# Designing a minibinder for ferrous iron transport protein A

The surface covered by this binder runs across two neighbouring strands of the target, the loop at one end, and an adjoining helical patch. It mixes hydrophobic side chains with charged and polar ones. The target is ferrous iron transport protein A from a Clostridiaceae bacterium, possibly just one domain of it.

Target sequence: MVPLTCIKPGEECKILRVVGKDNLRSHLKDMGFVPGSSIQLICANCDNVICKLKNTRIAIDQDIARKIMV

The starting design is a 91-residue minibinder that meets the target with its first helix, its fourth helix, and a short strand flanked by loops.

Starting sequence: GVEEVRKLLKRFQRAISKALGSDSFYFSSSPKSARRIRPRDLRRFIEKARKAIRIVNRELRRDPRDRRLRQFLRMFIEFLKMLLEIRKRRQ

Co-folded model of the target and the binder:
């Protein structure tokens, strides 16, 4: 189990869980970051990750991406 | 070079976060997130993204094999796609 920040661009994986404070976890759940969902890493740099969840692109900080376990 | 482009991306992200009223950067092309951006800000962000793409392409002509510049280019292209999707949904 590794943070989303550890996978390579183009890879698709399944979310195992989301960690962090209740407000952040609830917000990420509302955006679709729930266990069992498929997520594709589109691109990343040192500050941000862009991923695709179903048909929606989501850009998040590296700090947030580290809380998504895959 | 790379540092100029990194600073450009940070300024772009701060502008989006400020427009969304958030301390953390997250940005989604979903319909719900799309409604949070004012039309004037959306136009401004599209222009900024297009300008950034031109700047990164200029830097890539000087150093075509720089992986970090290519990563920044891909990042700005994806941001532009998200902004254009939001604009389309408002029409």
């Amino acid at each position: 189990m590794v943070p989303l920040t550890c996978i390579k661009p183009g890879e698709e994986c399944k979310i195992l869980r989301v960690v962090g404070k209740d407000n952040l976890r609830s917000h990420l759940k509302d955006m679709g970051f729930v266990p069992g969902s498929s997520i594709q890493l589109i691109c990343a740099n040192c500050d941000n990750v862009i991923c695709k969840l179903k048909n929606t692109r989501i850009a998040i900080d590296q700090d947030i991406a580290r809380k998504i376990m895959v | 070079g790379v540092e100029e482009v990194r600073k450009l991306l940070k300024r772009f992200q701060r502008a989006i976060s400020k427009a969304l009223g958030s301390d953390s950067f997250y940005f989604s092309s979903s319909p719900k997130s799309a409604r949070r951006i004012r039309p004037r800000d959306l136009r401004r962000f599209i222009e900024k993204a297009r300008k950034a793409i031109r700047i990164v392409n200029r830097e890539l002509r000087r150093d075509p094999r720089d992986r970090r510049l290519r990563q920044f280019l891909r990042m700005f292209i994806e941001f532009l796609k998200m902004l254009l999707e939001i604009r389309k949904r408002r029409q």

Nothing here has been tested at the bench: all structures and effects on binding are computed. Each round mutates the parent sequence, meaning the best design so far, and is judged against it. Mutations are always in the binder, and target residues are identified as such.

## The fourth helix and the short strand

What happens when F25M, just before the strand, joins R74Q/E78L in the fourth helix? Predicted affinity decreases, and the variant has no reliable placement on the target. In the parent, F25 lies against target N48 and A59, and R74 against target C43. E78 touches target I42, C43 and I50 and forms a salt bridge with target R57. Leucine cannot make that bridge, but this round cannot separate the three effects.

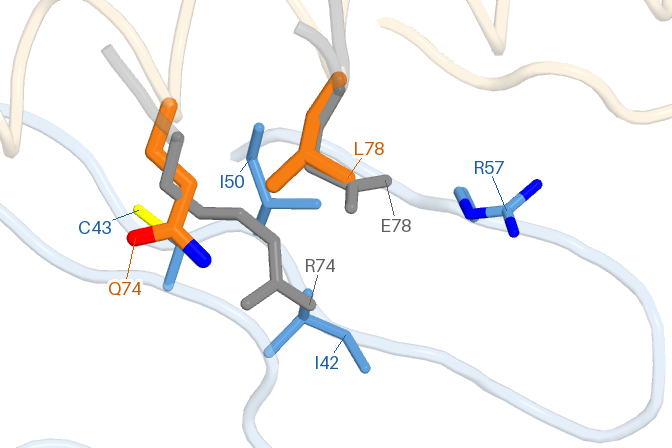
The R74Q/E78L sites near target I42, C43, I50 and R57, with old side chains gray, new ones orange and target residues blue. Only one of the repeated predictions is pictured each time, with dashes for its possible hydrogen bonds; the discussion ignores those that don't recur across predictions.

How does the design respond to F27L/F79T, in the strand and fourth helix? Predicted affinity holds about steady. L27 keeps the backbone hydrogen bond to target A59, which needs no aromatic ring. F79 rests on target I50 and A59, whereas the smaller T79 only grazes I50. Binder M82 picks up contacts with both, which may compensate. The starting design remains the parent.

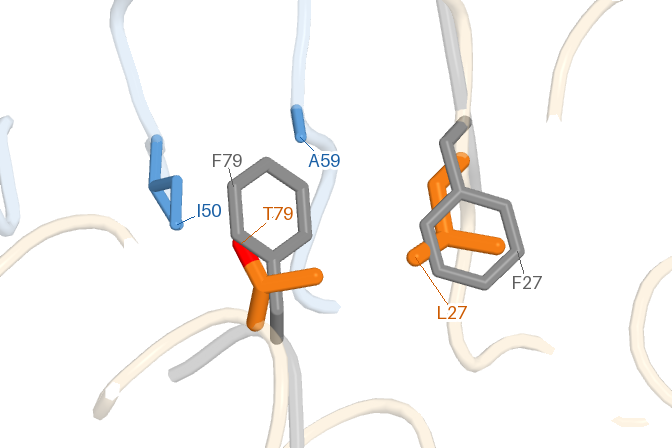
F27L/F79T beside target I50 and A59.

What about R68A/K81E, both in the fourth helix? The modelled interface deteriorates sharply, leaving no dependable pose. R68 has no steady target contact in the parent, and K81 sits near the similarly positive target R57. Glutamate would seem a better neighbour for arginine, so the contacts do not explain this result.

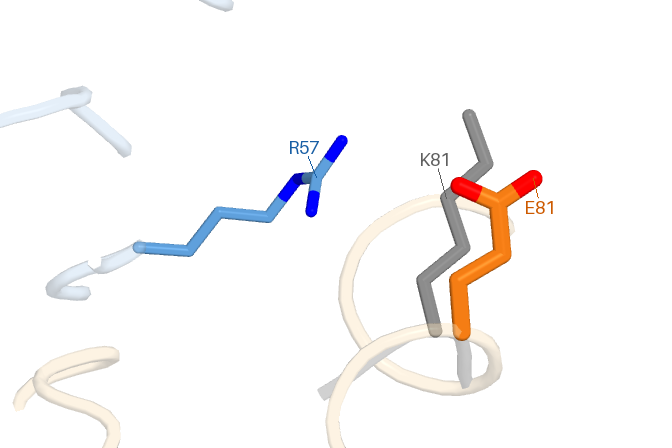
K81E, laid onto the parent's pose, near target R57.

Where does K10Y/Y26E/R74E lead, with one change each in the first helix, strand and fourth helix? Predicted affinity decreases steeply, and the binder's position becomes uncertain. In the parent, K10 forms a salt bridge with target D47, and R74 touches target C43. Y26 hydrogen-bonds to target H27 and lies against both it and target M31. A charge may be unwelcome beside that methionine, though the other mutations could also contribute.

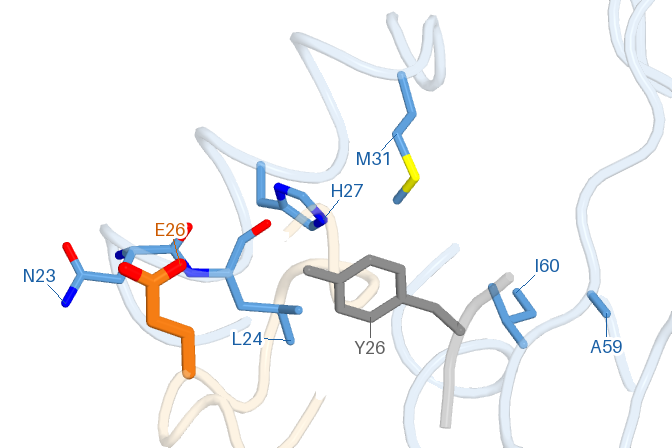
Y26E, laid onto the parent's pose, with target L24, H27, M31 and I60.

How does the fourth helix take Q71K/E78P/F79W? The modelled interface deteriorates badly, with no trustworthy docking. The parent's Q71 only brushes target A44, but E78 and F79 both cover target I50. Proline tends to disrupt helices and tryptophan needs more room than phenylalanine, so either could disturb this face.

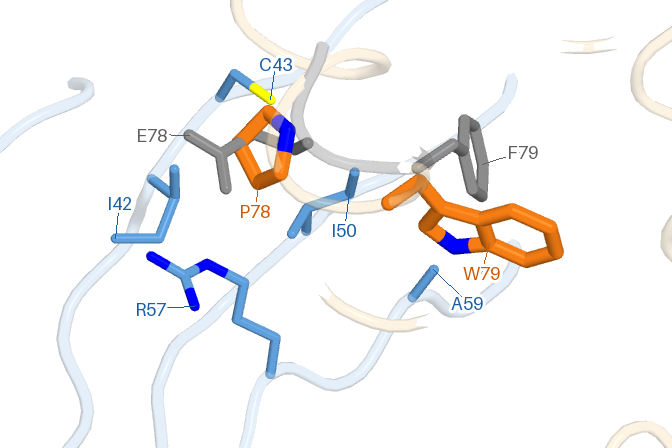
E78P/F79W, laid onto the parent's pose, near target I50, R57 and A59.

What does Y26T do by itself in the strand? It causes a large decrease in predicted affinity, and no convincing complex emerges. Here the responsible mutation is unambiguous. Threonine suits strands, but it is probably too small and polar to replace the tyrosine ring against target H27 and M31.

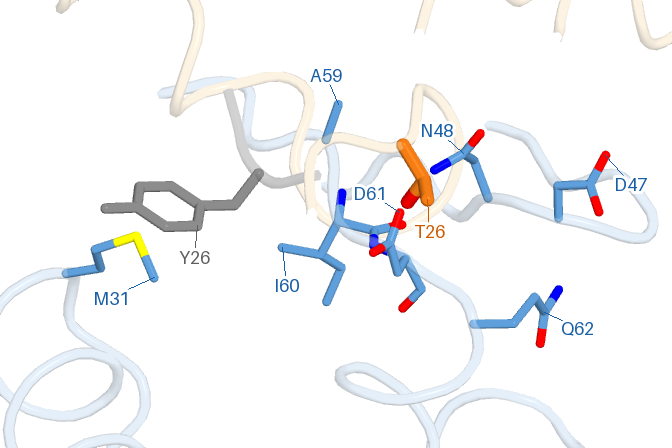
Y26T, laid onto the parent's pose, with target M31, A59 and I60.

## The helices and strand around the target's sheet

What follows from Q13M/E78I, in the first and fourth helices? Predicted affinity is essentially unchanged, and the parent stays. Q13's hydrogen bond to target N48 gives way to a methionine contact with target A59. I78 keeps only target I50 from the glutamate's partners. Binder K10 also loses its salt bridge, and F25 and M82 each shed a contact. The new hydrophobic side chains may offset these losses, and the E78 salt bridge appears dispensable in this combination.

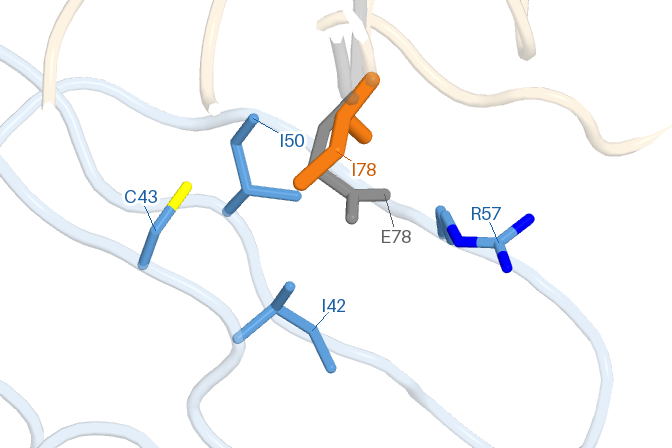
E78I among target I42, C43, I50 and R57.

How does L9Y/K10L in the first helix fare alongside E78K in the fourth? The modelled interface deteriorates severely, and no clear pose remains. In the parent, L9 hardly reaches target N45, while K10 and E78 pair with target D47 and R57. Neither bridge is possible now, and K78 would bring a positive charge toward that arginine. Repulsion is plausible, although the mutation is not tested alone.

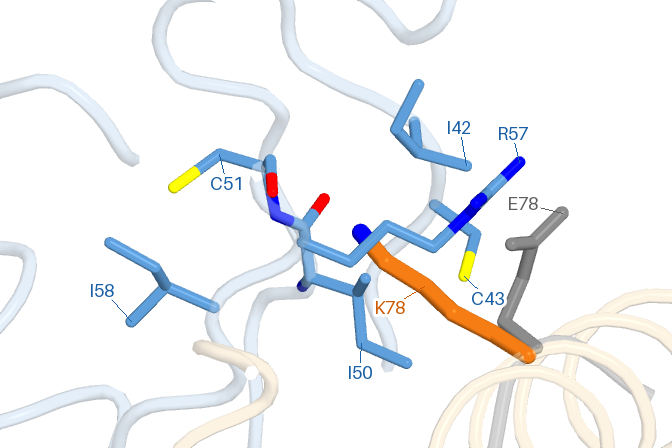
E78K, laid onto the parent's pose, near target C43, I50 and R57.

Does S28D, in the strand, make a difference? Predicted affinity hardly moves. Serine skims target T56, R57 and I58, whereas aspartate settles against I58 without forming a salt bridge to R57. Binder K10 loses its bridge to target D47. The mutation is not kept, and it suggests that being next to an arginine is not enough for a charge to help.

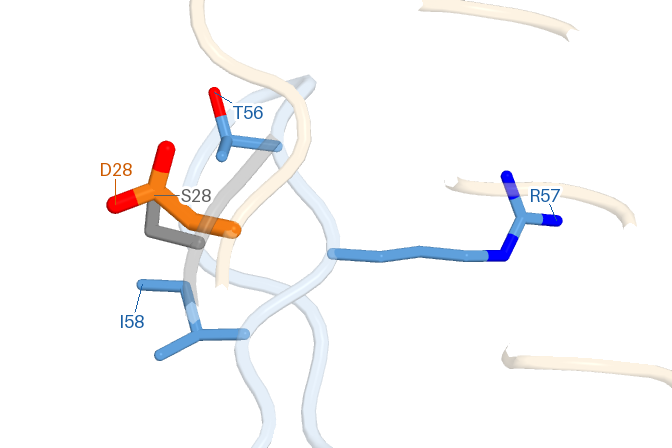
S28D alongside target T56, R57 and I58.

And K10R/F25M, in the first helix and the loop before the strand? The modelled interface is about as good as before, so the parent stands. R10 keeps the positive charge but makes only faint contact with target D47. M25 moves from the phenylalanine's partners, target N48 and A59, to target I64, and binder Q71 gains a contact with target N45. The flexible methionine seems to find another hydrophobic resting place.

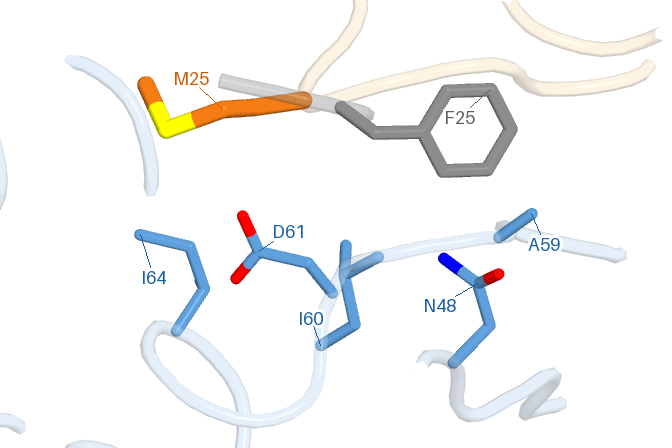
F25M with target N48, A59 and I64.

What is the effect of R74Q alone in the fourth helix? Predicted affinity stays level, and the mutation is left behind. Glutamine touches target C43 just as arginine does, so this contact apparently needs no charge. Since F25M is also tolerated elsewhere, the first round's loss may come from E78L or from the combination.

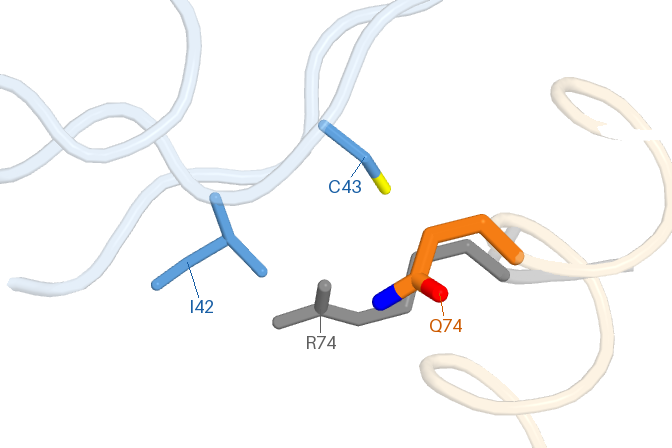
R74Q beside target I42 and C43.

What comes of R6E/K10Y in the first helix with E78I in the fourth? Predicted affinity decreases greatly, and the model cannot place the binder with confidence. In the parent, R6 leans on target C46, and K10 pairs with target D47. E78I gives up the bridge to target R57 but is tolerated alongside Q13M, which casts suspicion on the first helix. Removing two positive charges and adding a negative one may be unfavorable near D47.

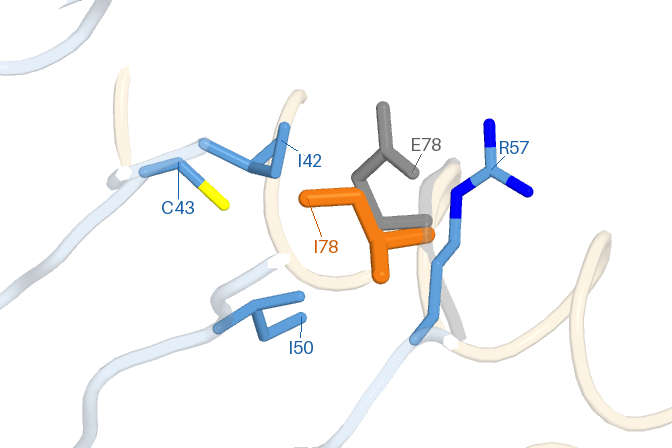
E78I, laid onto the parent's pose, near target I42, C43, I50 and R57.

## The strand edge and its surroundings

How does K10A in the first helix combine with Y26W/F27A in the strand? The modelled interface deteriorates drastically, without a credible binding pose. A10 cannot bridge to target D47, and tryptophan may fit poorly where tyrosine meets target H27 and M31. Alanine could still make F27's backbone bond to target A59, but it favors strands less. No single cause can be assigned.

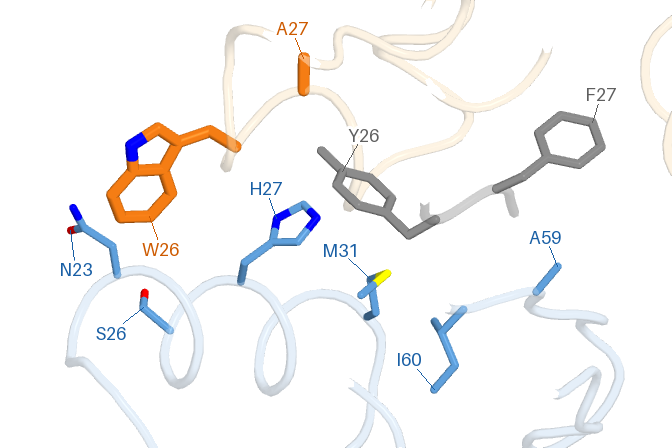
Y26W/F27A, laid onto the parent's pose, near target H27, M31, A59 and I60.

What does S29D do in the loop just after the strand? Predicted affinity increases greatly, and this variant becomes the parent sequence. Serine offers only a backbone hydrogen bond to target R57. Aspartate keeps it, adds another hydrogen bond to that residue's backbone, forms a salt bridge with its side chain, and nestles against target T56 and R57. Elsewhere, binder Y26 reaches target I64, and F25 leaves target N48. Unlike aspartate at 28, this one engages R57 in several ways, which probably secures the end of the strand.

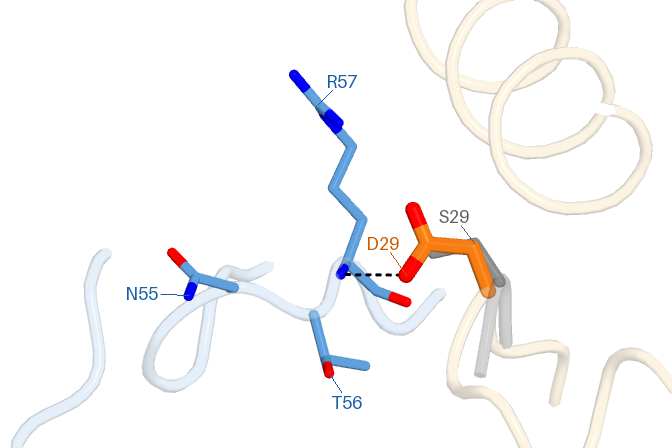
S29D with target N55, T56 and R57.

On this new parent, what does F72L/M75R/M82I do to the fourth helix? The modelled interface deteriorates heavily, and its geometry is no longer well defined. In the parent, F72 touches target N45, M75 spans target C43, A44, N45, N48 and I50, and M82 covers target I50, R57, I58 and A59. Burying a charge at 75 is a likely problem, although the branched isoleucine may also fail to match methionine's reach.

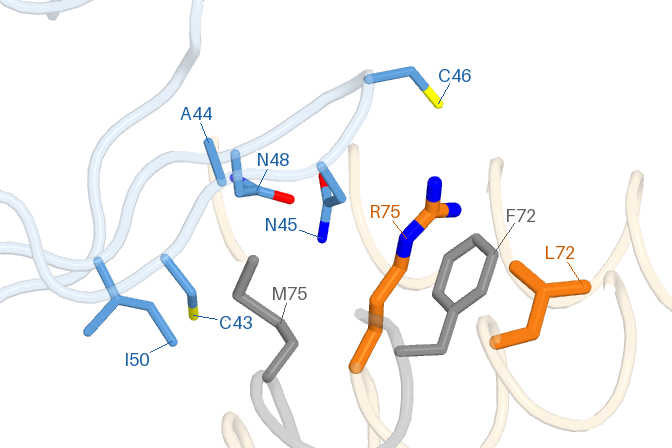
F72L/M75R near target C43, N45, N48 and I50.

What happens with S30Q after the strand and E78Q/K81V in the fourth helix? There is a large decrease in predicted affinity, with no settled pose. The parent's S30 touches target T56, while E78 and K81 both contact target R57. The mutations remove an attraction to that arginine and also a repulsion. Since the E78 bridge is dispensable in an earlier round, the contacts offer no clear explanation.

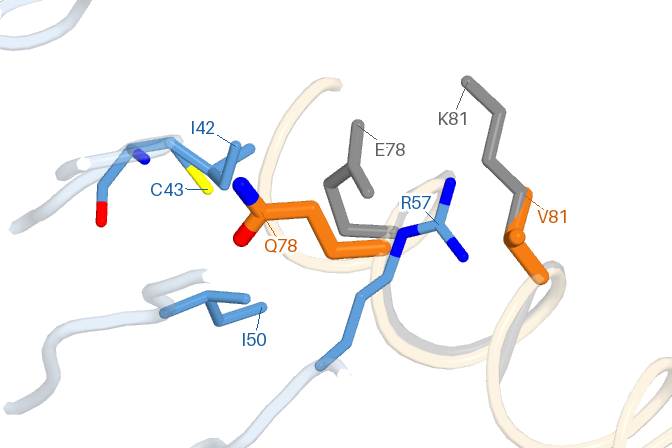
E78Q/K81V, laid onto the parent's pose, near target I50 and R57.

How does Q13K/S28A/K81E play out across the first helix, strand and fourth helix? The modelled interface improves substantially, and all three mutations are carried forward. K13 retains the hydrogen bond to target N48, lies against it, and adds a salt bridge to target D61. A28 trades serine's glancing contacts for one with target I58. E81 removes the like charge beside target R57, though it scarcely touches that residue. Binder Q71 and F72 gain contacts with target N45 and C46, respectively. Better charge matching may explain the gain, but no mutation is isolated, and K81E also appears in an earlier loss.

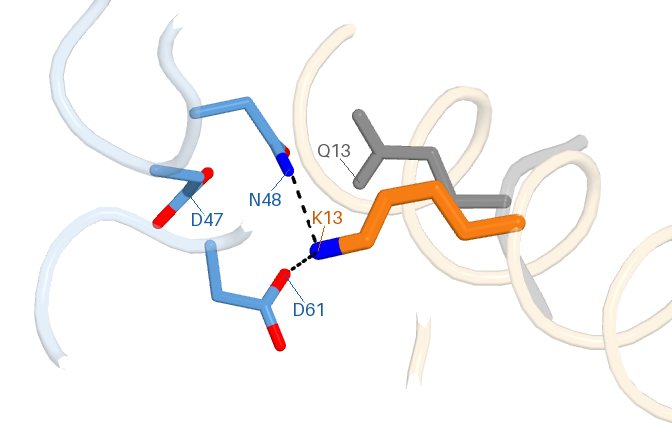
Q13K with target D47, N48 and D61.

What does Y26I/F79L bring to the strand and fourth helix? Predicted affinity increases, though less dramatically, and both mutations are kept. In this parent, Y26 contacts target M31 and I60; isoleucine holds both and adds target I64. Position 79 shifts from target A59 to I50. Binder F25 and F27 gain contacts with target I60 and A59, respectively, while A28 loses target I58 and R89 loses a hydrogen bond to the backbone of target N55. Isoleucine is branched like threonine but larger and fully nonpolar, which may suit this patch, though the two mutations share the credit.

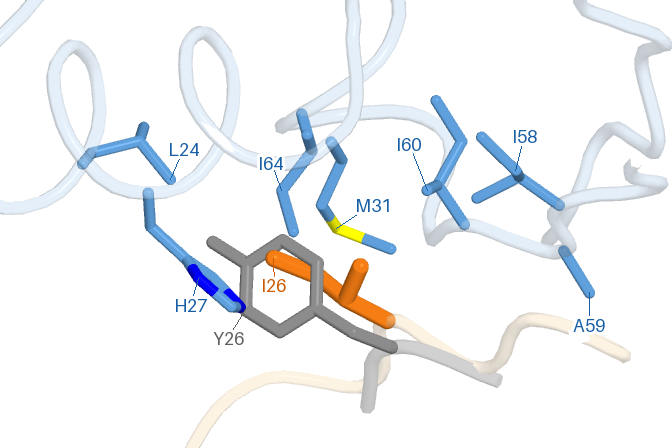
Y26I among target M31, I60 and I64.

## What the target wants from a binder

The best design overall carries Q13K/Y26I/S28A/S29D/F79L/K81E. Its modelled interface is confidently placed and greatly improved over the start.

Final sequence: GVEEVRKLLKRFKRAISKALGSDSFIFADSPKSARRIRPRDLRRFIEKARKAIRIVNRELRRDPRDRRLRQFLRMFIELLEMLLEIRKRRQ

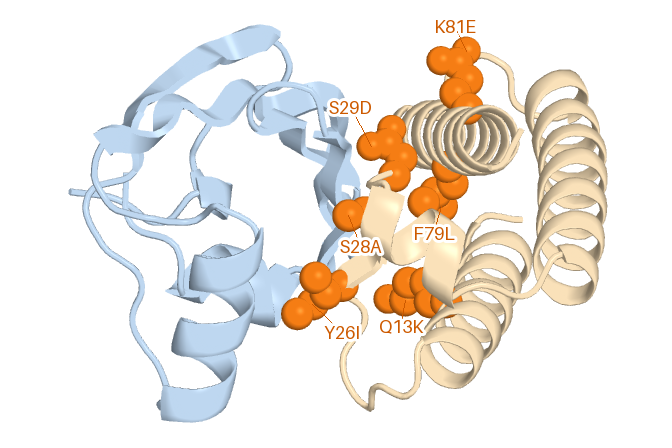
The whole final complex, with the target pale blue, the binder pale orange, and side chains that differ from the start as orange spheres.

The predictions favor a binder that pairs its backbone with the target's strand edge, with positions 25, 27 and 29 bonding to target D61, A59 and R57. Aspartate at 29 is the best-supported single gain. In the final model, E78 and E81 join it in salt bridges to target R57. The first helix supplies the opposite charge, with K13 meeting target D61 and R6 meeting target D47.

The predictions also favor hydrophobic side chains of suitable size: isoleucine at 26 against target M31, I60 and I64, and M75, L79 and M82 around target I50. Positions 25, 28 and 74 allow some variation.

The clearest thing to avoid is the small, polar threonine at 26. On weaker evidence from combined mutations, the predictions also disfavor glutamate or tryptophan at 26, arginine at 75, lysine or proline at 78, and stripping positive charge from the first helix.